The starting design was a 68-residue minibinder that laid helices 2, 3 and 4 against a mostly helical surface of its target, a zinc ribbon domain-containing protein from Flavobacteriaceae. Every structure and binding effect described here was computed, not measured.

Target sequence: MKELYPELIDYIFQYFWKYYSETERKAIDHNFGAVKFGKYPDNTHPKIDEVKKRFLTTDNEVLKLLENGYSEFIKNTAIRIFNEHGNELELNLCPKCEKIARTPKAKQCRFCGNDWH

Starting binder: DEEEEEEDEDDRLIALLGKNTSEEQVRMMRVFVRMHRDSMDDEELEWLIIVWFNDDAIEEVIREGANQ

Predicted complex (target, then binder):
Amino acid sequence: MKELYPELIDYIFQYFWKYYSETERKAIDHNFGAVKFGKYPDNTHPKIDEVKKRFLTTDNEVLKLLENGYSEFIKNTAIRIFNEHGNELELNLCPKCEKIARTPKAKQCRFCGNDWH
Amino acid sequence: DEEEEEEDEDDRLIALLGKNTSEEQVRMMRVFVRMHRDSMDDEELEWLIIVWFNDDAIEEVIREGANQ
């Protein structure tokens, strides 16, 4: 299995959300809910309760994806997408050094400075 | 070449976070918005962004409920 470098991991995770599994989508939801709203007890406010109920989960399959932290979850998700769909991914690679750009529309390499405007 | 003149929905929603939001928080919120933009209406997304970013907004919501 080829190891992805951090910038490519981030690019894949940020821009290829259509390839997330259902379990991975629920893990993202859970992390979102837990980071901000997990500190509020039940019955603090109906809208907060609604958000917690919507995004937080007790599903062990989902929680297992997060057991080693959100950074590791991001890495594992990007690796899975690359392994299963790598030939389908439209990657904005620098034409000079072939490393990943910051965004799909970037026209300058963050690694070597090459500019392809 | 041209700007990415098709400004995606994320940029307008992310602007609601304000100036003091960390890069990590912005990145996390961008993924969340991208994942949900087709399944969640704009009003719901906007509310989540405002309260997620703004502790004062969350506390005001809580305070209003407690006084009801």

On binder helix 2, V31, R34 and M35 covered a target patch running from F13 to I28, while the binder's F32 met the target's own F32 and F55. Helix 3 set W47, L48, V51 and W52 against a largely nonpolar surface including target F32, F37 and V51. Helix 4 reached target Y40, H45 and I48. Salt bridges joined binder E44 to target R54 and binder D55 to target K36. All mutations below were in the binder, each made on the current lead, which at first was this design.

The first mutant combined F32K and I62L, changing the ring that met target F32 and F55 and an isoleucine lying against target Y40, T44 and I48. What the pair did, basically, was cut predicted binding sharply. The binder could no longer be placed reliably. Putting a charge among aromatic rings was the likelier culprit, although the two mutations were not separated.

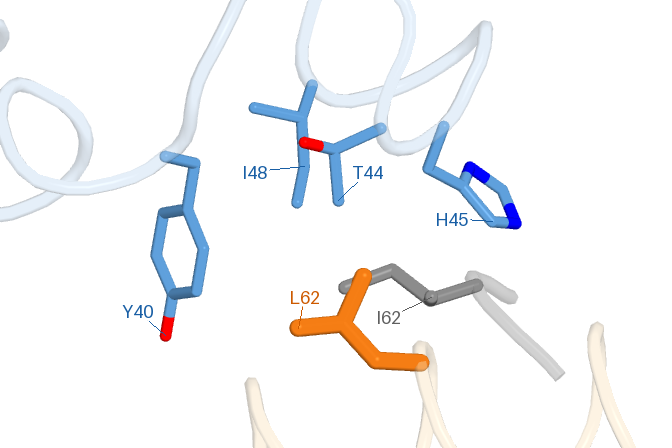
I62L beside target Y40, T44, H45 and I48, with the old side chain gray, the new one orange and target residues blue. These views use one predicted model apiece and draw its polar contacts as dashes; the text follows the consensus of the predictions, so the two can differ.

F32L changed the same helix 2 ring, together with F53L on helix 3, where the old residue only grazed target K36. This mutant was predicted to be neither stronger nor weaker than the current lead. L32 kept target F32 but not F55, and L53 had no consistent partner. Binder R34 lost its hydrogen bond to the target Q14 backbone, while binder D55 gained a salt bridge to target K39, so losses and gains may have cancelled.

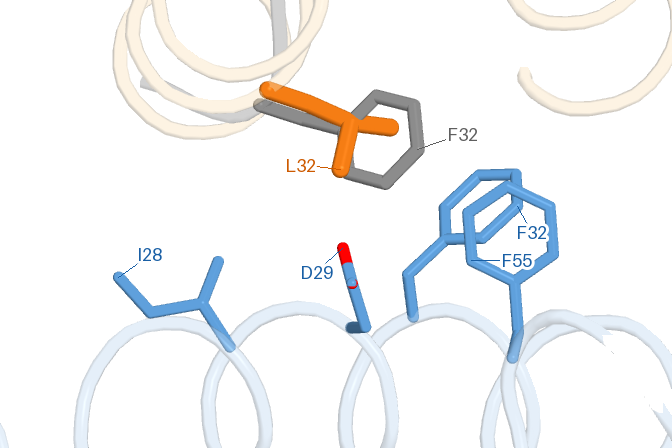
F32L among target I28, D29, F32 and F55.

F32I alone put a branched aliphatic side chain in place of the ring facing target F32 and F55. Modelled engagement was comparable to the current lead's. I32 held on to target F32, and binder H36 picked up target F55. Apparently a smaller hydrophobe could do the job here.

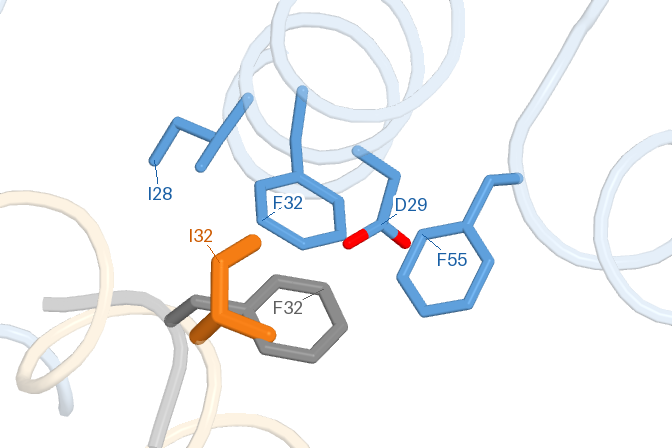
F32I with target I28, D29, F32 and F55.

G65T added a side chain on helix 4, where glycine had just brushed target H45. The resulting binder roughly matched the current lead in the prediction. T65 rested against target H45 and hydrogen-bonded to it, but such a bond may gain little when it merely replaces bonds to water.

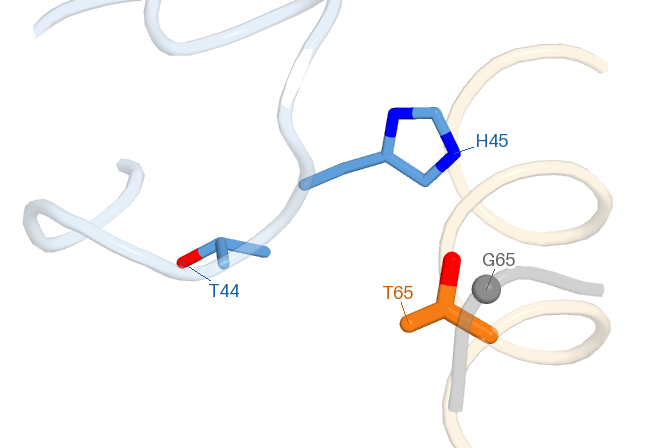
G65T near target T44 and H45.

I58V and E59Q came together. Binder I58 had contacted target K36, F37 and Y40, and binder E59 had hydrogen-bonded to that tyrosine. In silico, affinity was on par with the current lead. V58 retained only target Y40, which Q59 hardly reached. A new salt bridge from binder D55 to target K39 may have compensated, or the lost contacts may have mattered little.

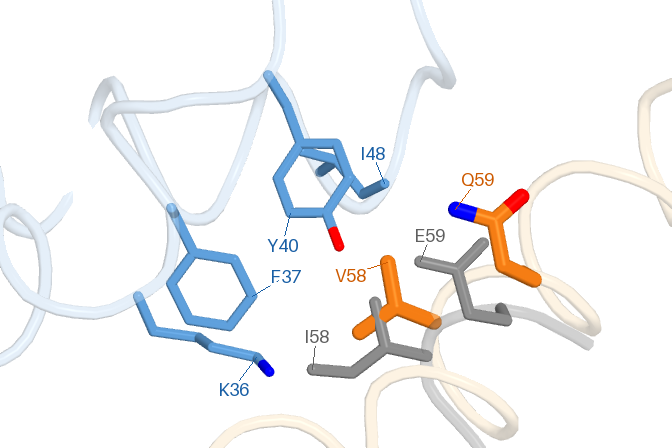
I58V and E59Q beside target K36, F37, Y40 and I48.

F32L, again replacing the ring against target F32 and F55, was next paired with V61L. The valine had leaned on target H45 and bonded to it through its own backbone. The pair was computed to be affinity-neutral. L32 again kept only target F32, with binder H36 covering target F55. L61 gave up the hydrogen bond but touched target H45 and K47, which looked like an even trade.

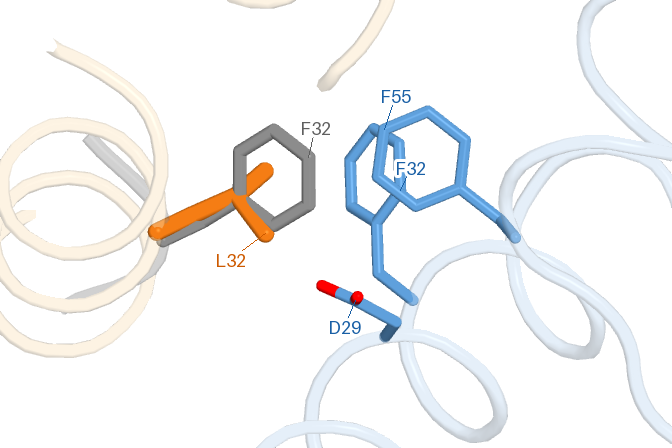
F32L with target D29, F32 and F55.

F32Y simply added a hydroxyl to the ring contacting target F32 and F55. What that did was reduce predicted binding, and no trustworthy bound arrangement emerged. Since leucine and isoleucine were tolerated and the lysine mutant was not, this site probably disfavored polar groups, though tyrosine's extra length could also have mattered.

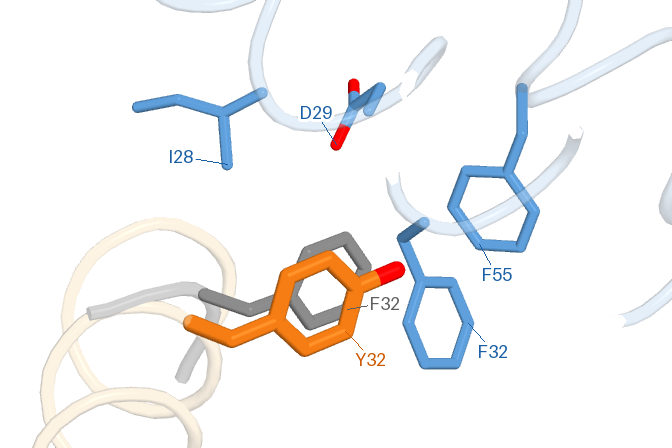
F32Y among target I28, D29, F32 and F55.

Q25R changed a helix 2 residue with no regular target partner, and the accompanying V61D replaced the valine that contacted target H45. Built from the starting design, this mutant was the stronger predicted binder and became the current lead. The local contacts did not explain why: binder R25 sat near the like charge of target K36, and D61 only skimmed target H45. Elsewhere, binder R27 gained a salt bridge to target D10 and the binder V51 backbone bonded to target K36. The benefit may have been indirect, and neither mutation could be credited alone.

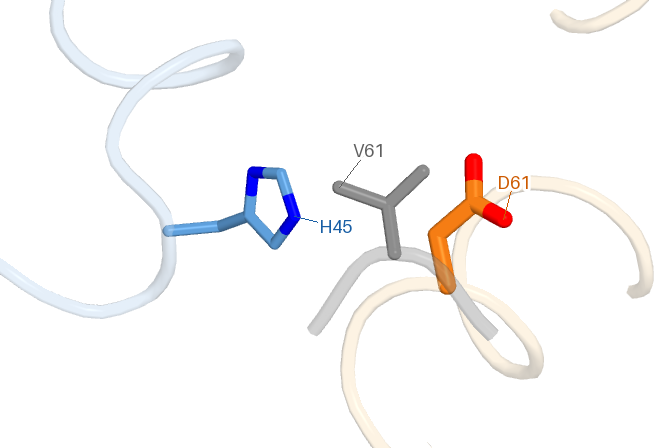
V61D next to target H45.

With Q25R and V61D carried forward, E5Y altered the N-terminal loop, where the glutamate made glancing contact with target T103 and K105. Its effect on modelled engagement was negligible. Y5 settled against target T103, but a contact made from a presumably flexible loop may have been worth little.

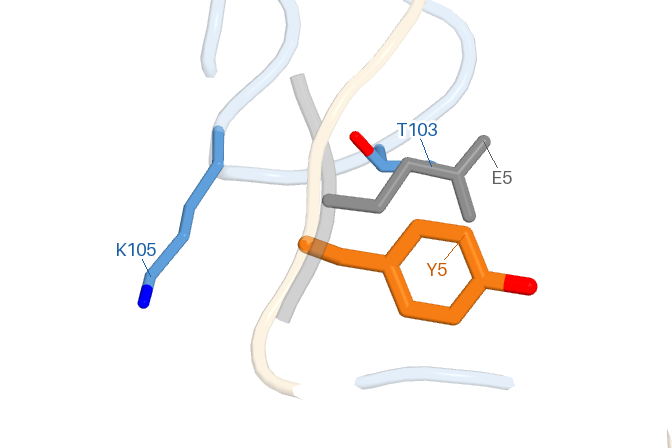
E5Y near target T103 and K105.

E6D shortened a loop residue lying against target K105, while H36Y replaced the helix 2 histidine that hydrogen-bonded to target D29. This binder was predicted to underperform the current lead by a wide margin. D6 scarcely reached target K105. Y36 kept the bond to target D29 and contacted target F55, but binder M40 lost that phenylalanine and binder R27 lost its bridge to target D10. The larger ring may have disturbed how helix 2 sat, though E6D could have contributed.

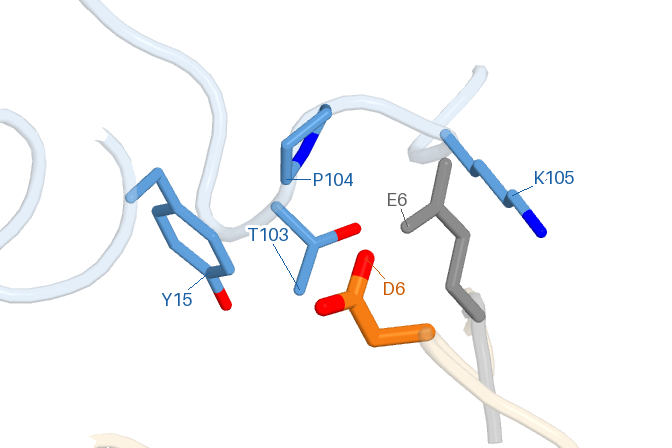
E6D with target Y15, T103, P104 and K105.

E5D trimmed the loop glutamate that grazed target T103 and K105. Computed affinity stayed level with the current lead. D5 made no lasting target contact, which, alongside the tyrosine result, suggested that position 5 contributed little.

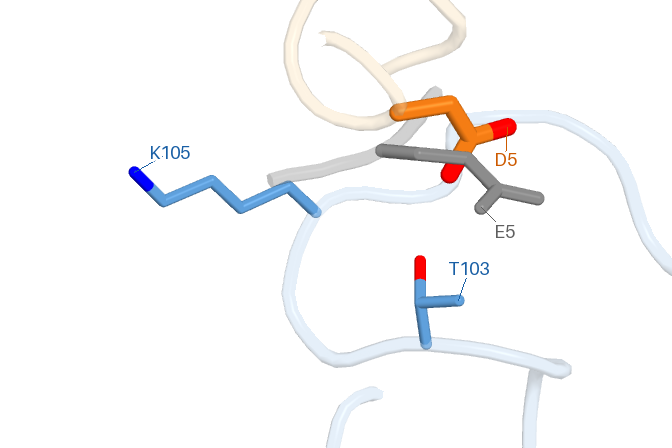
E5D near target T103 and K105.

M28N put a short polar residue on helix 2, where methionine had rested on target Y70. The predicted verdict was affinity-neutral. N28 still touched that tyrosine, binder R27 added contact with target F13, and binder R30 hydrogen-bonded to target Q14. The spot did not seem to need a long hydrophobic side chain.

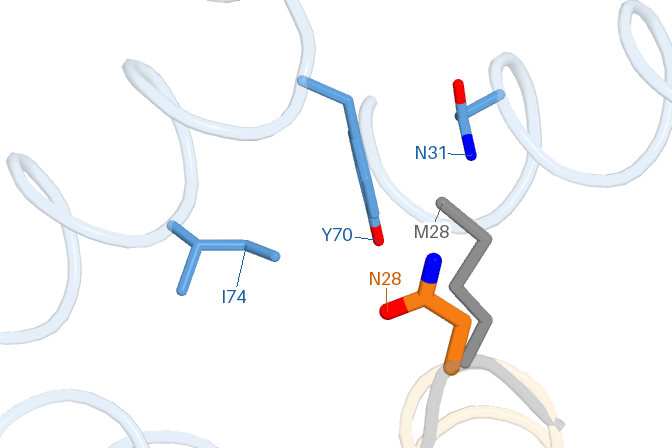
M28N beside target N31, Y70 and I74.

E4I changed a loop residue in faint contact with target K105, and its partner R27Y replaced the arginine that bridged to target D10 and lay along target Q14. Basically, they left predicted binding as it was. I4 leaned on target K105, while Y27 hydrogen-bonded to target D10 and spread over target F13 and Q14, plausibly making up for the salt bridge.

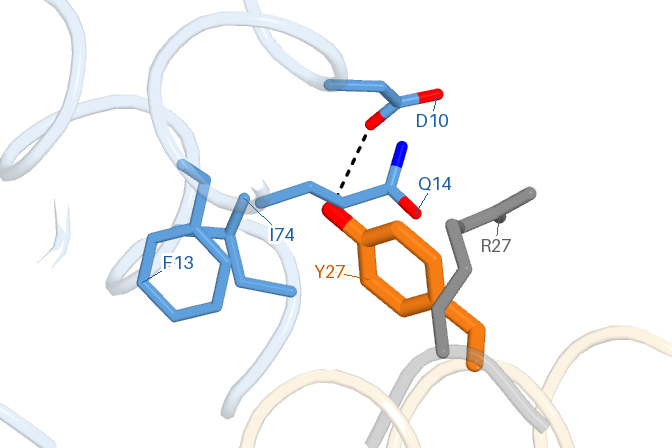
R27Y with target D10, F13, Q14 and I74.

N54E put an acid in the loop between helices 3 and 4, where asparagine had lightly brushed target K36. The mutant was modelled as a much weaker binder than the current lead. E54 formed a salt bridge with target K47, but binder V51 and I58 lost their contacts with target K36, and the bridge from binder R27 to target D10 disappeared. The new pairing may have drawn the binder into a poorer overall position.

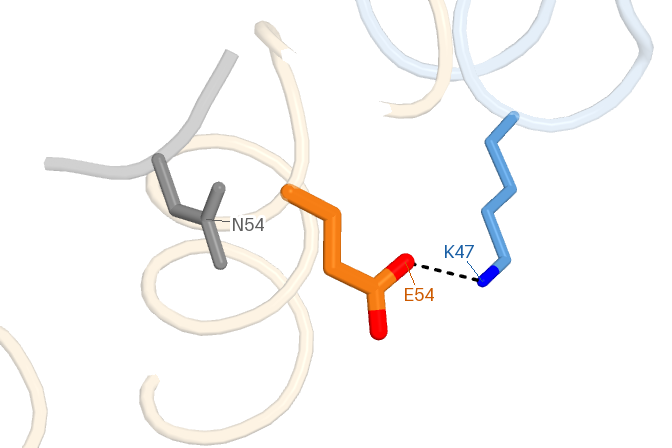
N54E and target K47, with the old binder laid onto the new pose.

R27L removed the arginine contacting target D10 and Q14, while W52N replaced the helix 3 tryptophan nestled against target F32, V35 and K36. Predicted engagement fell far below the current lead's. L27 touched the same partners without a salt bridge. N52 stayed against target F32 and K36 and bonded to the former's backbone, but lost target V35. Because tyrosine had been tolerated at 27, losing the broad indole surface seemed the likelier cause, though this was not isolated.

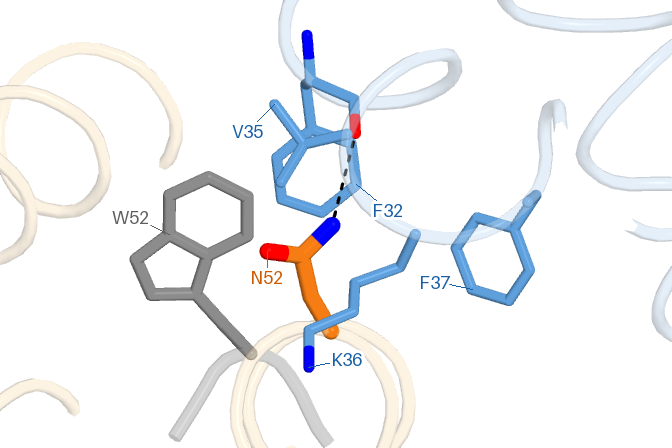
W52N among target F32, V35, K36 and F37.

R34S and I58N changed separate patches. Binder R34 had hydrogen-bonded to the target Q14 backbone and lain against target Y15 and W17, while binder I58 touched target K36, F37, Y40 and I48. This binder fell far short of the current lead in the prediction. S34 kept only target W17, N58 had no stable contact, and binder E59 lost its bond to target Y40. Either small polar replacement could have been costly, since each left nonpolar target surface less well covered.

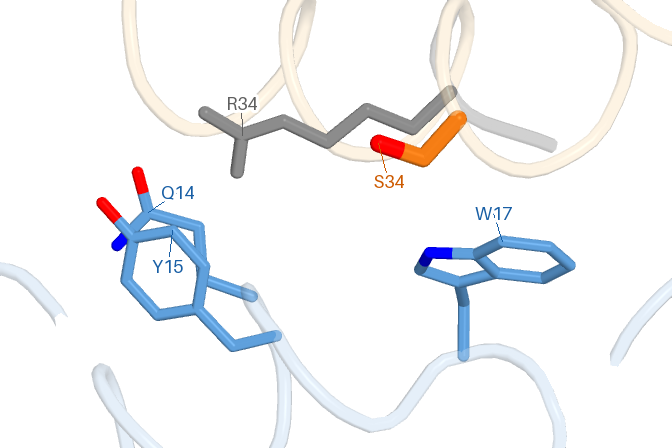
R34S beside target Q14, Y15 and W17.

G65Y placed an aromatic ring on helix 4, where the current lead's glycine had no persistent target contact. In silico, affinity improved, and this mutant became the current lead. Y65 lay across target T44, H45 and P46, while binder V31 gained target I28 and binder L48 gained target V51. Threonine here had reached only the histidine, so broader coverage of this stretch probably made the difference.

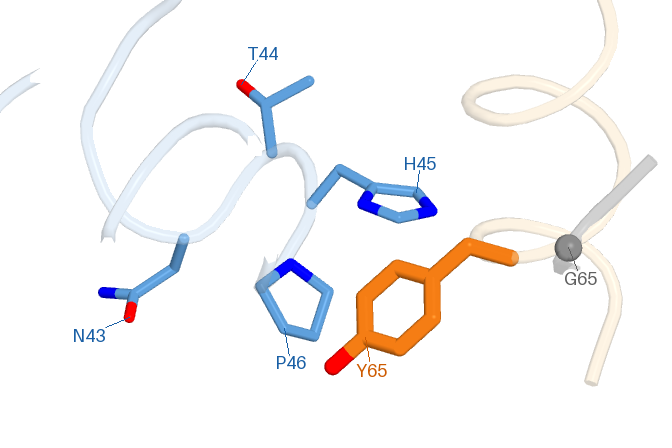
G65Y with target N43, T44, H45 and P46.

On that background, R27M replaced an arginine now touching only target Q14, and W52F shrank the ring against target F32, V35 and K36. The pair was computed to be strongly affinity-reducing. M27 contacted target D10 and Q14. F52 kept target F32 but left V35 and K36 for target F37, V51 and F55, and binder L48 lost target F32. The smaller ring may have slipped into a different niche and upset its neighbor, although a role for R27M could not be excluded.

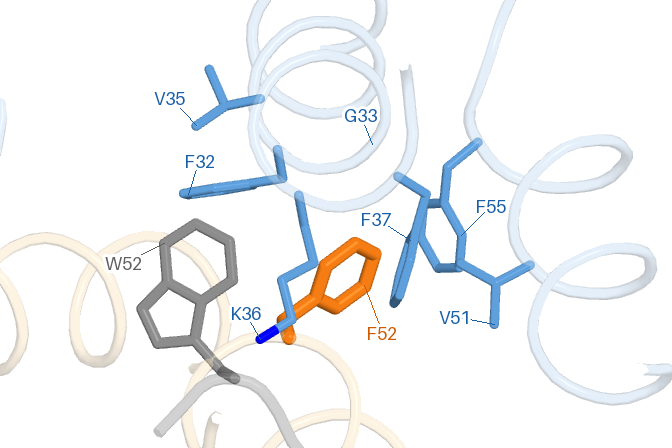
W52F among target F32, V35, K36, F37, V51 and F55.

The best design overall carried Q25R, V61D and G65Y. It was predicted to bind far better than the start, with a confidently modelled interface.

Final binder: DEEEEEEDEDDRLIALLGKNTSEERVRMMRVFVRMHRDSMDDEELEWLIIVWFNDDAIEEDIREYANQ

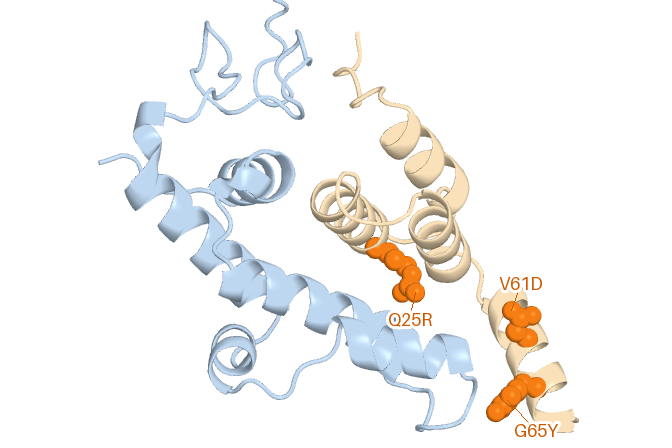
The final complex, with the target pale blue, the binder pale orange and the side chains from Q25R, V61D and G65Y as orange spheres.

For this target, the predictions favored a hydrophobic center, with binder positions 32, 48 and 52 gathered around target F32. Position 32 accepted phenylalanine, leucine or isoleucine. Tryptophan looked best kept at 52, although it was only ever changed together with position 27. On the flanks, the results favored keeping the long arginine at 34 against target Y15 and W17 and a hydrophobe at 58, again on evidence from paired mutations. The clearest single gain was a tyrosine at 65 covering target T44 to P46. Binder R25 and D61 helped as a pair, while positions 5 and 28 were forgiving.

The predictions argued against polar or charged groups at 32, smaller side chains at 52, small polar residues at 34 and 58 together, glutamate at 54, and E6D combined with H36Y. A new hydrogen bond or salt bridge did not reliably raise predicted affinity, so the safer course was to preserve the existing nonpolar contacts and extend them at the edge.